Student: The target is pyocin activator protein PrtN from Betaproteobacteria: MANQEIESQRAPCVADELLQTLSNRYGSVLSSKALIKELGYPSAASFHQALARGTVPVPIFKIEHRRGSFALSLDVATWLSRQRAQAITSE

The starting antibody Fv, numbered sequentially along each chain, is: VH: EVQLQQSGAELVKPGASVKLSCKASGYTSDNPFVHWVKQRPGRGLEWIGRIDLEKGKTKYNLKFKSKATLTVDKPSSTAYMQLSSLTSEDSAVYYCARIELLNYGVDIYWGQGTTLTVSS VL: QAVVTQESALTTSPGETVTLTCRSSTGAITPYHLVNWVQEKPRHLFTGLIGGITYRLPGVPARFSGSLIGNKAALTITGAQTEDEAIYFCALIVRGRIVFGGGTKLTVL

Tutor: All structures and outcomes here are computational predictions about the interface, not measurements.

Student: What about heavy p.Phe33Tyr + p.Lys59Arg + p.Ile99Val + light p.Pro31Val? The original heavy residues touch target Ser90, Glu91 and Thr89, respectively, and the proline grazes target Pro12 and Val14.

Tutor: This mutant is a poorer predicted binder, so the start remains our template. Heavy Tyr33 and Arg59 preserve their contacts and light Val31 rests against target Pro12, but heavy Val99 hardly reaches target Thr89. That shortening may be the cost, though no mutation is isolated.

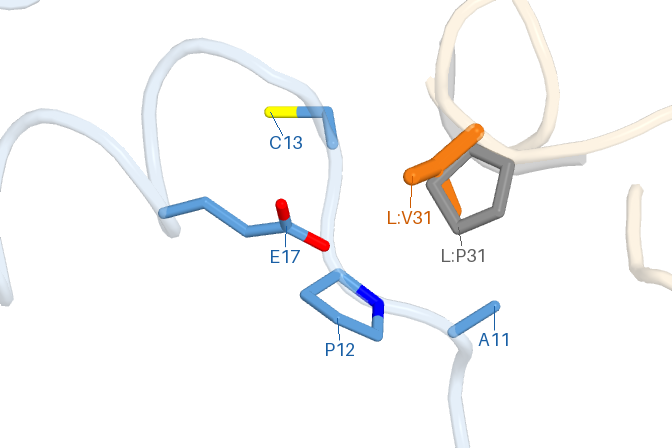
Light p.Pro31Val near target Pro12 and Cys13, with the old side chain gray, the new orange and target residues blue. Only one of the repeated predictions is pictured each time, with dashes for its possible hydrogen bonds; a bond that most other predictions lack is treated as absent in the text.

Student: And heavy p.Leu101Ile? The leucine lies against target Ala85 and Gln86, and its backbone hydrogen-bonds to target Arg82.

Tutor: The calculation favors it, making it the template. Isoleucine keeps those contacts and also leans on target Arg82. Light Ile93 gains contact with target Thr89, while heavy Asp30 loses its salt bridge to target Arg82. Branching nearer the backbone probably fits this helix better.

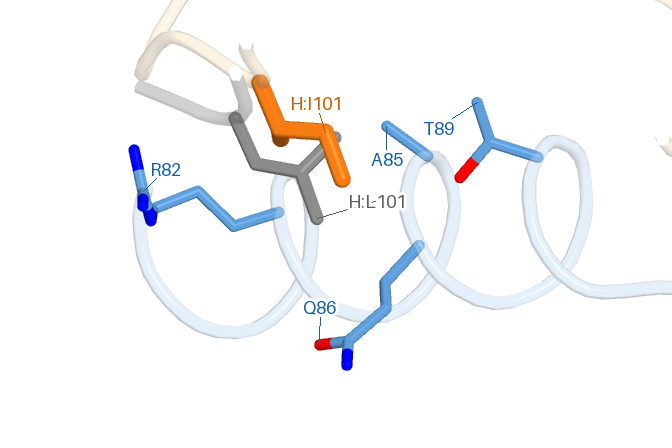
Heavy p.Leu101Ile beside target Arg82, Ala85 and Gln86.

Student: How about heavy p.Asn103Asp + p.Tyr104Lys + light p.Thr54Val + p.Arg95Lys? On the target, the asparagine touches Thr78; the tyrosine Cys13, Ala15 and Thr78; the threonine Pro12; and the arginine Glu91.

Tutor: It is a better predicted binder, and all four carry forward. Heavy Asp103 adds a salt bridge to target Arg82 and a backbone hydrogen bond to target Ser81, while heavy Lys104 pairs with target Asp16. Light Val54 shifts to target Cys13, and light Lys95 bonds backbone to backbone with target Ile88. Complementary charges plausibly help, but the credit belongs to the set.

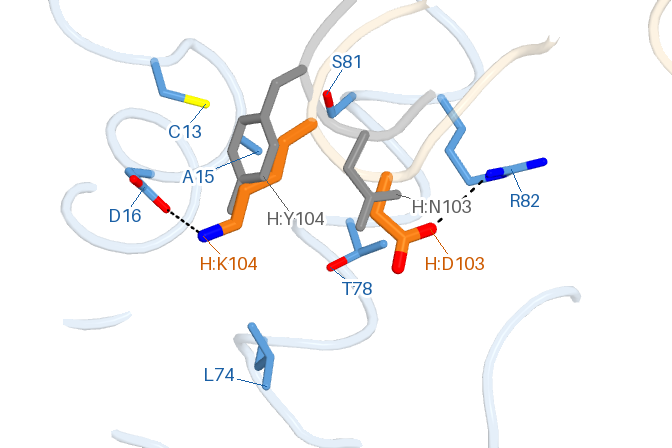
Heavy p.Asn103Asp + p.Tyr104Lys with target Asp16, Ser81 and Arg82.

Student: Heavy Asp52 has no steady contact with the target. What does heavy p.Asp52Asn do?

Tutor: It is strongly disfavored by the calculation, and no reliable complex emerges. Target contacts don't explain this; perhaps the charge helps organize the binder's loop.

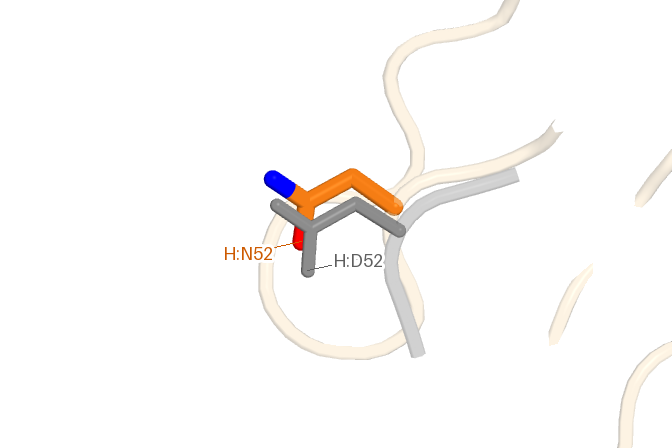
Heavy p.Asp52Asn overlaid on the template's pose, with no target residue close enough to draw.

Student: And heavy p.Ile99Asp + p.Val106Ile? The isoleucine sits against target Thr89, and the valine brushes target Ala85.

Tutor: That pair gives a much poorer predicted binder, which cannot be placed with confidence. Burying a charge at a nonpolar contact could be responsible, although the other mutation may contribute.

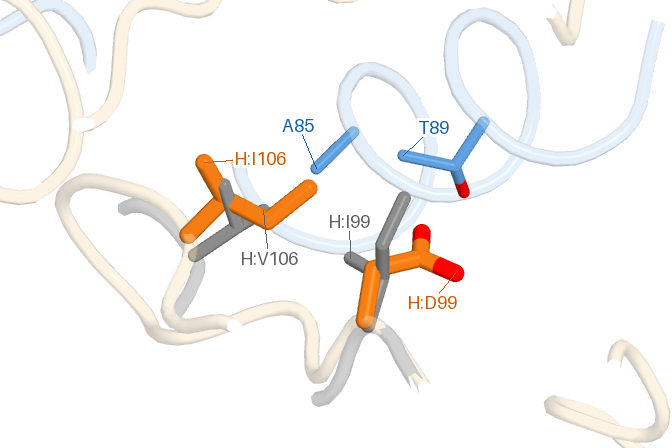
Heavy p.Ile99Asp + p.Val106Ile overlaid on the template's pose, near target Ala85 and Thr89.

Student: What of light p.Tyr32Glu? The tyrosine touches target Val14 and hydrogen-bonds to target Glu17 and, through its backbone, target Arg84.

Tutor: The calculation disfavors it. Glutamate only skims target Arg84 and Ile88, and both bonds disappear. It lacks the ring's broad surface and may be repelled by target Glu17.

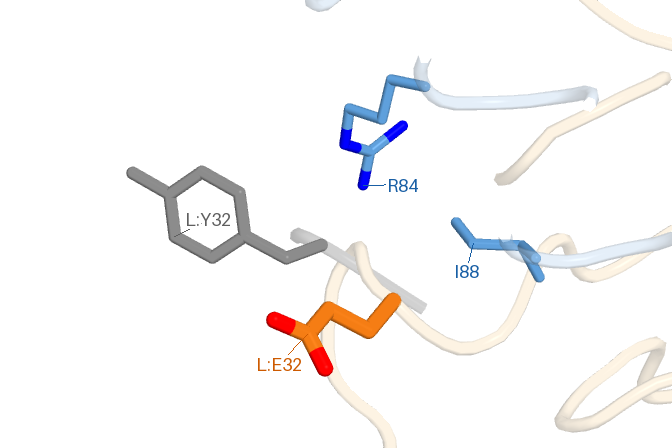
Light p.Tyr32Glu near target Arg84 and Ile88, with the old binder overlaid on the new pose.

Student: Take heavy p.Asn31Lys + light p.Leu34Arg. The asparagine hydrogen-bonds to target Thr89, and the leucine nestles against target Ile88.

Tutor: Predicted binding is far poorer, with no trustworthy placement. Long cationic side chains may suit neither the close polar contact nor the hydrophobic one, but their effects aren't separated.

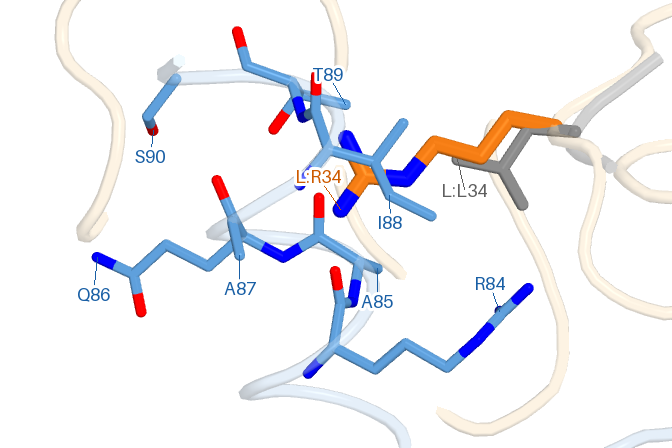
Light p.Leu34Arg overlaid on the template's pose, near target Ala85 and Ile88.

Student: Light Gly96 bonds backbone to backbone with target Ile88. How does light p.Gly96Gln fare?

Tutor: It is heavily disfavored by the calculation. Glutamine keeps that bond and adds others to target Ser90 and Glu91. However, heavy Arg50 loses its bond to target Ser90, and light Lys95 loses target Glu91. A side chain here may displace the target's tail from its existing partners.

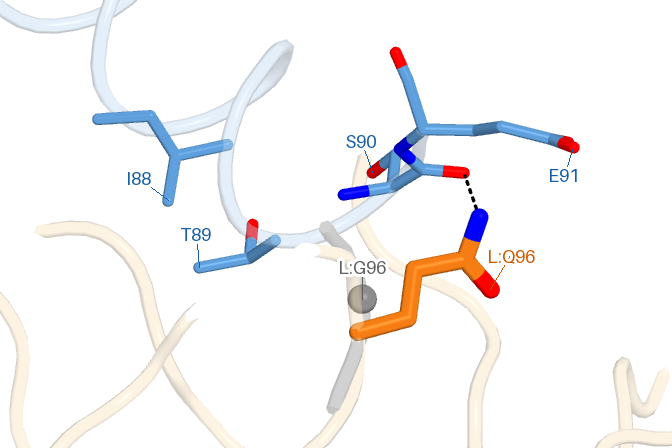
Light p.Gly96Gln beside target Ile88, Ser90 and Glu91.

Student: And heavy p.Asp103Tyr? The aspartate touches target Thr78, bonds through its backbone to target Ser81 and pairs with target Arg82.

Tutor: This is a far poorer predicted binder. Tyrosine keeps the first two contacts and reaches target Ala15, but the salt bridge goes, as do hydrogen bonds from heavy Asn31 and light Tyr32. Extra surface apparently cannot replace the charge.

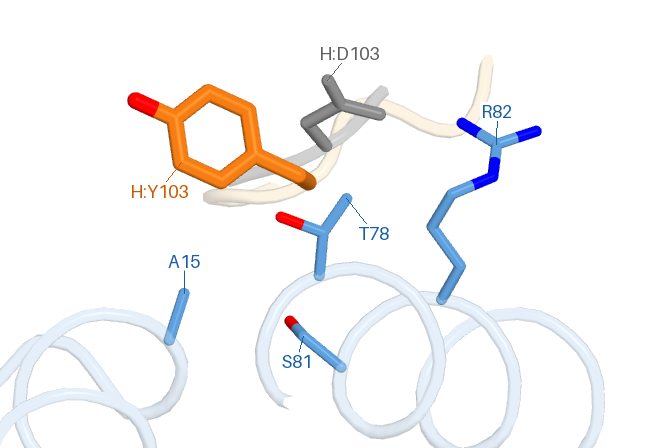
Heavy p.Asp103Tyr with target Ala15, Thr78, Ser81 and Arg82.

Student: What about light p.Pro31Leu, where proline just grazes target Val14?

Tutor: The calculation strongly disfavors it and finds no dependable pose. So faint a contact hardly explains that; leucine may alter the loop that presents light Tyr32.

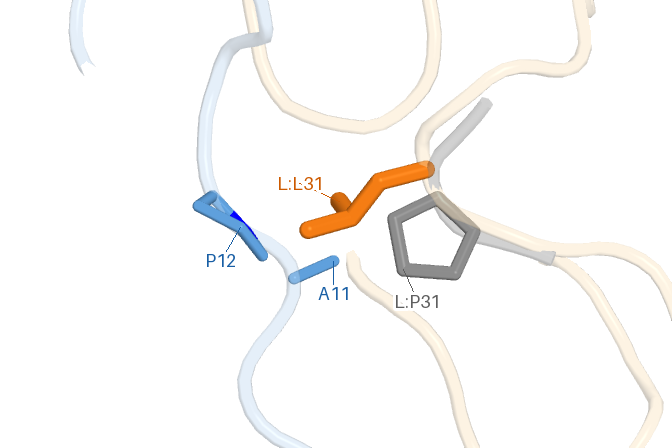
Light p.Pro31Leu overlaid on the template's pose, near target Ala11 and Pro12.

Student: Consider heavy p.Phe33Gln + light p.Val54Leu. The phenylalanine rests on target Ser90, the valine on target Cys13.

Tutor: Together they make a much poorer predicted binder. Glutamine finds no lasting contact, leucine moves to target Ala11 and Pro12, and heavy Asp103 loses its bond to target Ser81. Either the missing ring or the longer aliphatic side chain could be responsible.

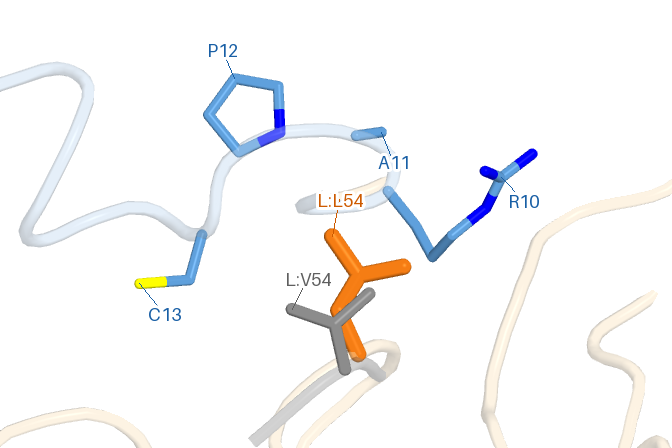
Light p.Val54Leu near target Ala11, Pro12 and Cys13.

Student: And light p.Ile93Gly + p.Val94His? The isoleucine meets target Thr89, while the valine brushes target Ile88.

Tutor: This mutant is disfavored by the calculation. Both new residues merely skim target Ile88, and light Tyr32 loses target Val14 and Glu17. Removing isoleucine may leave a gap, though histidine's share is unknown.

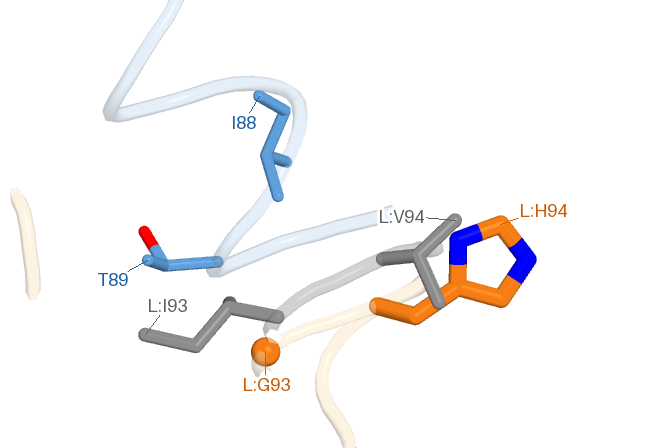
Light p.Ile93Gly + p.Val94His beside target Ile88 and Thr89.

Student: How about light p.Tyr32Arg + p.Val54Ser + p.Val94Ile + p.Gly96Val? On the target, the tyrosine engages Val14, Glu17 and Arg84, the first valine touches Cys13, the second grazes Ile88, and the glycine bonds to Ile88.

Tutor: Predicted binding is much poorer. Arginine retains only the backbone bond to target Arg84, and serine and isoleucine make no consistent contact. Light Val96 presses on target Ser90 and Glu91, and heavy Arg50 again loses target Ser90. That echoes the glutamine mutant, without isolating a cause.

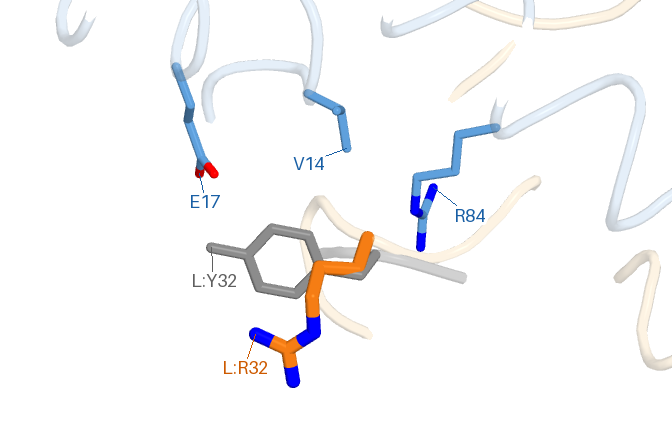
Light p.Tyr32Arg with target Val14, Glu17 and Arg84.

Student: What of heavy p.Phe33Asp + p.Ile99Met + p.Val106Leu + light p.Leu34Ile? In order, the old residues touch target Ser90, Thr89, Ala85 (faintly) and Ile88.

Tutor: The calculation disfavors the combination. Methionine and isoleucine preserve their positions' contacts, but heavy Asp33 and Leu106 only brush target Thr89, and light Tyr32 loses target Val14. Losing the aromatic ring is again one possible cause.

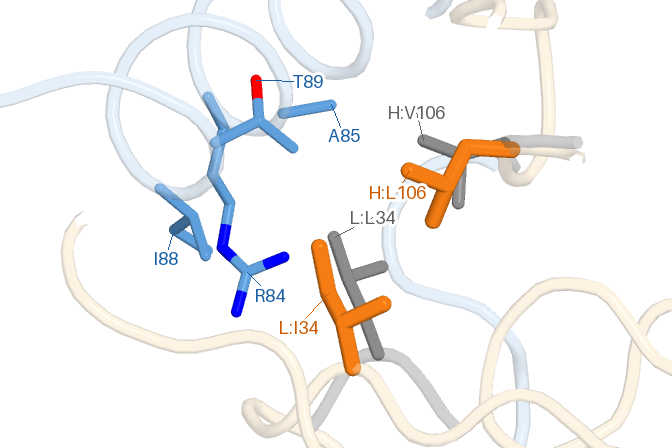
Heavy p.Val106Leu + light p.Leu34Ile near target Ala85, Ile88 and Thr89.

Student: And heavy p.Lys104Met? The lysine lies along target Cys13 and Ala15 and pairs with target Asp16.

Tutor: It is a poorer predicted binder. Methionine keeps the nonpolar contacts without the salt bridge, suggesting that the charge matters. Light Val54 also loses target Cys13, and light Lys95 its bond to target Ile88.

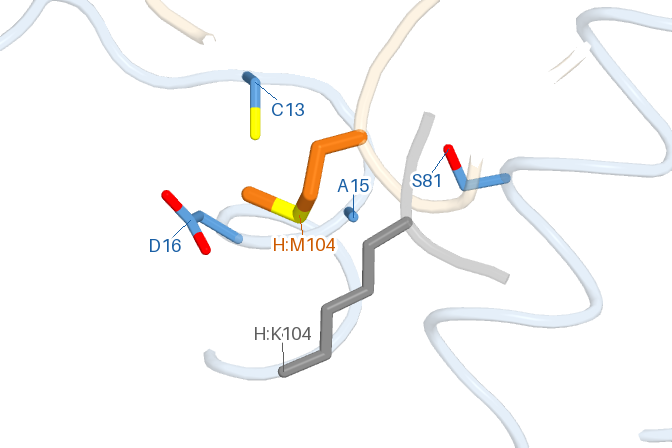
Heavy p.Lys104Met beside target Cys13, Ala15 and Asp16.

Student: What about heavy p.Phe33Tyr + light p.Pro31Asn? The phenylalanine rests on target Ser90, and the proline grazes target Val14.

Tutor: The pair is favored by the calculation and joins the template. Tyrosine retains the ring contact, while asparagine hydrogen-bonds to the backbone of target Pro12. Valine and leucine side chains cannot offer that bond, so it may explain the gain, though neither mutation appears alone.

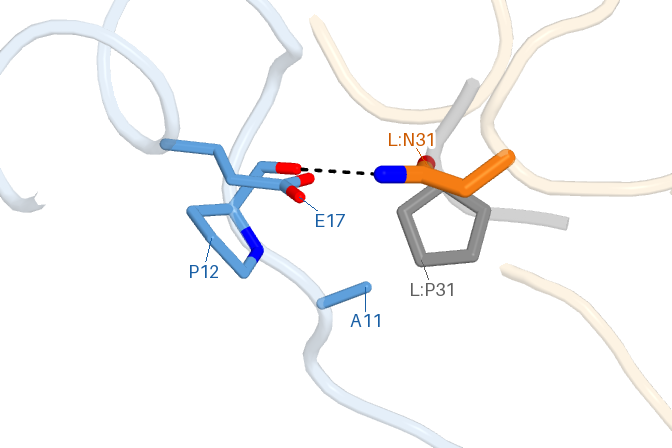
Light p.Pro31Asn near target Ala11, Pro12 and Glu17.

Student: And heavy p.Arg50His + p.Leu102Phe? The arginine hydrogen-bonds to the backbone of target Thr89 and Ser90, and the leucine scarcely reaches target Arg82.

Tutor: The calculation strongly disfavors this mutant. Histidine has no stable target contact, phenylalanine stays peripheral, and heavy Lys104 loses target Ala15. Histidine is probably too short to replace arginine's bonds, although phenylalanine may share the blame.

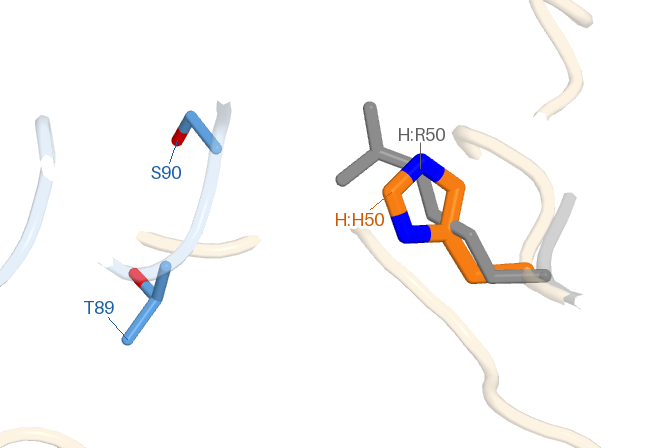
Heavy p.Arg50His with target Thr89 and Ser90.

Student: Which design comes out best overall?

Tutor: The one carrying heavy p.Phe33Tyr + p.Leu101Ile + p.Asn103Asp + p.Tyr104Lys + light p.Pro31Asn + p.Thr54Val + p.Arg95Lys. It is a far better predicted binder than the start, with a confidently modelled interface.

Its sequence is: VH: EVQLQQSGAELVKPGASVKLSCKASGYTSDNPYVHWVKQRPGRGLEWIGRIDLEKGKTKYNLKFKSKATLTVDKPSSTAYMQLSSLTSEDSAVYYCARIEILDKGVDIYWGQGTTLTVSS VL: QAVVTQESALTTSPGETVTLTCRSSTGAITNYHLVNWVQEKPRHLFTGLIGGIVYRLPGVPARFSGSLIGNKAALTITGAQTEDEAIYFCALIVKGRIVFGGGTKLTVL

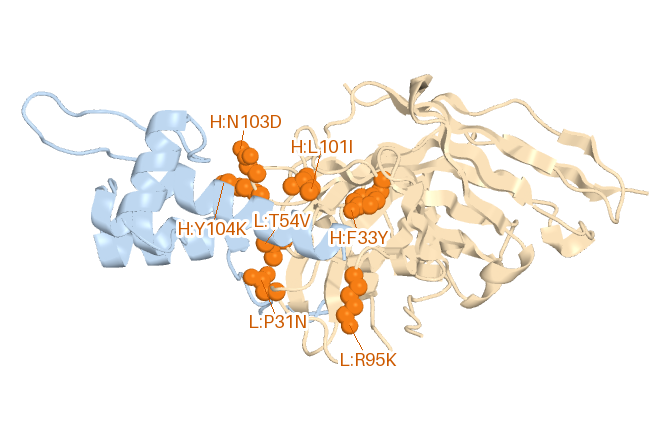
The whole final complex, with the target pale blue, the binder pale orange and side chains that differ from the start as orange spheres.

Student: So what does this target want from a binder?

Tutor: The predictions favor complementary charges in heavy CDR3: Asp103 facing target Arg82, and Lys104 facing target Asp16. They favor aliphatic side chains along the target helix from Arg82 to Thr89, supplied by heavy Ile99 and Ile101 and light Leu34 and Ile93.

At the target's tail, they prefer an aromatic ring at heavy 33, heavy Arg50 bonding to the backbone, and light Gly96 leaving room. Near target Pro12 to Glu17, they favor light Tyr32 and, less certainly, a hydrogen-bond donor at light 31.

They argue against adding charge at nonpolar contacts, removing either CDR3 salt bridge, or enlarging light Gly96. They also favor keeping heavy Asp52, even though it makes no steady target contact.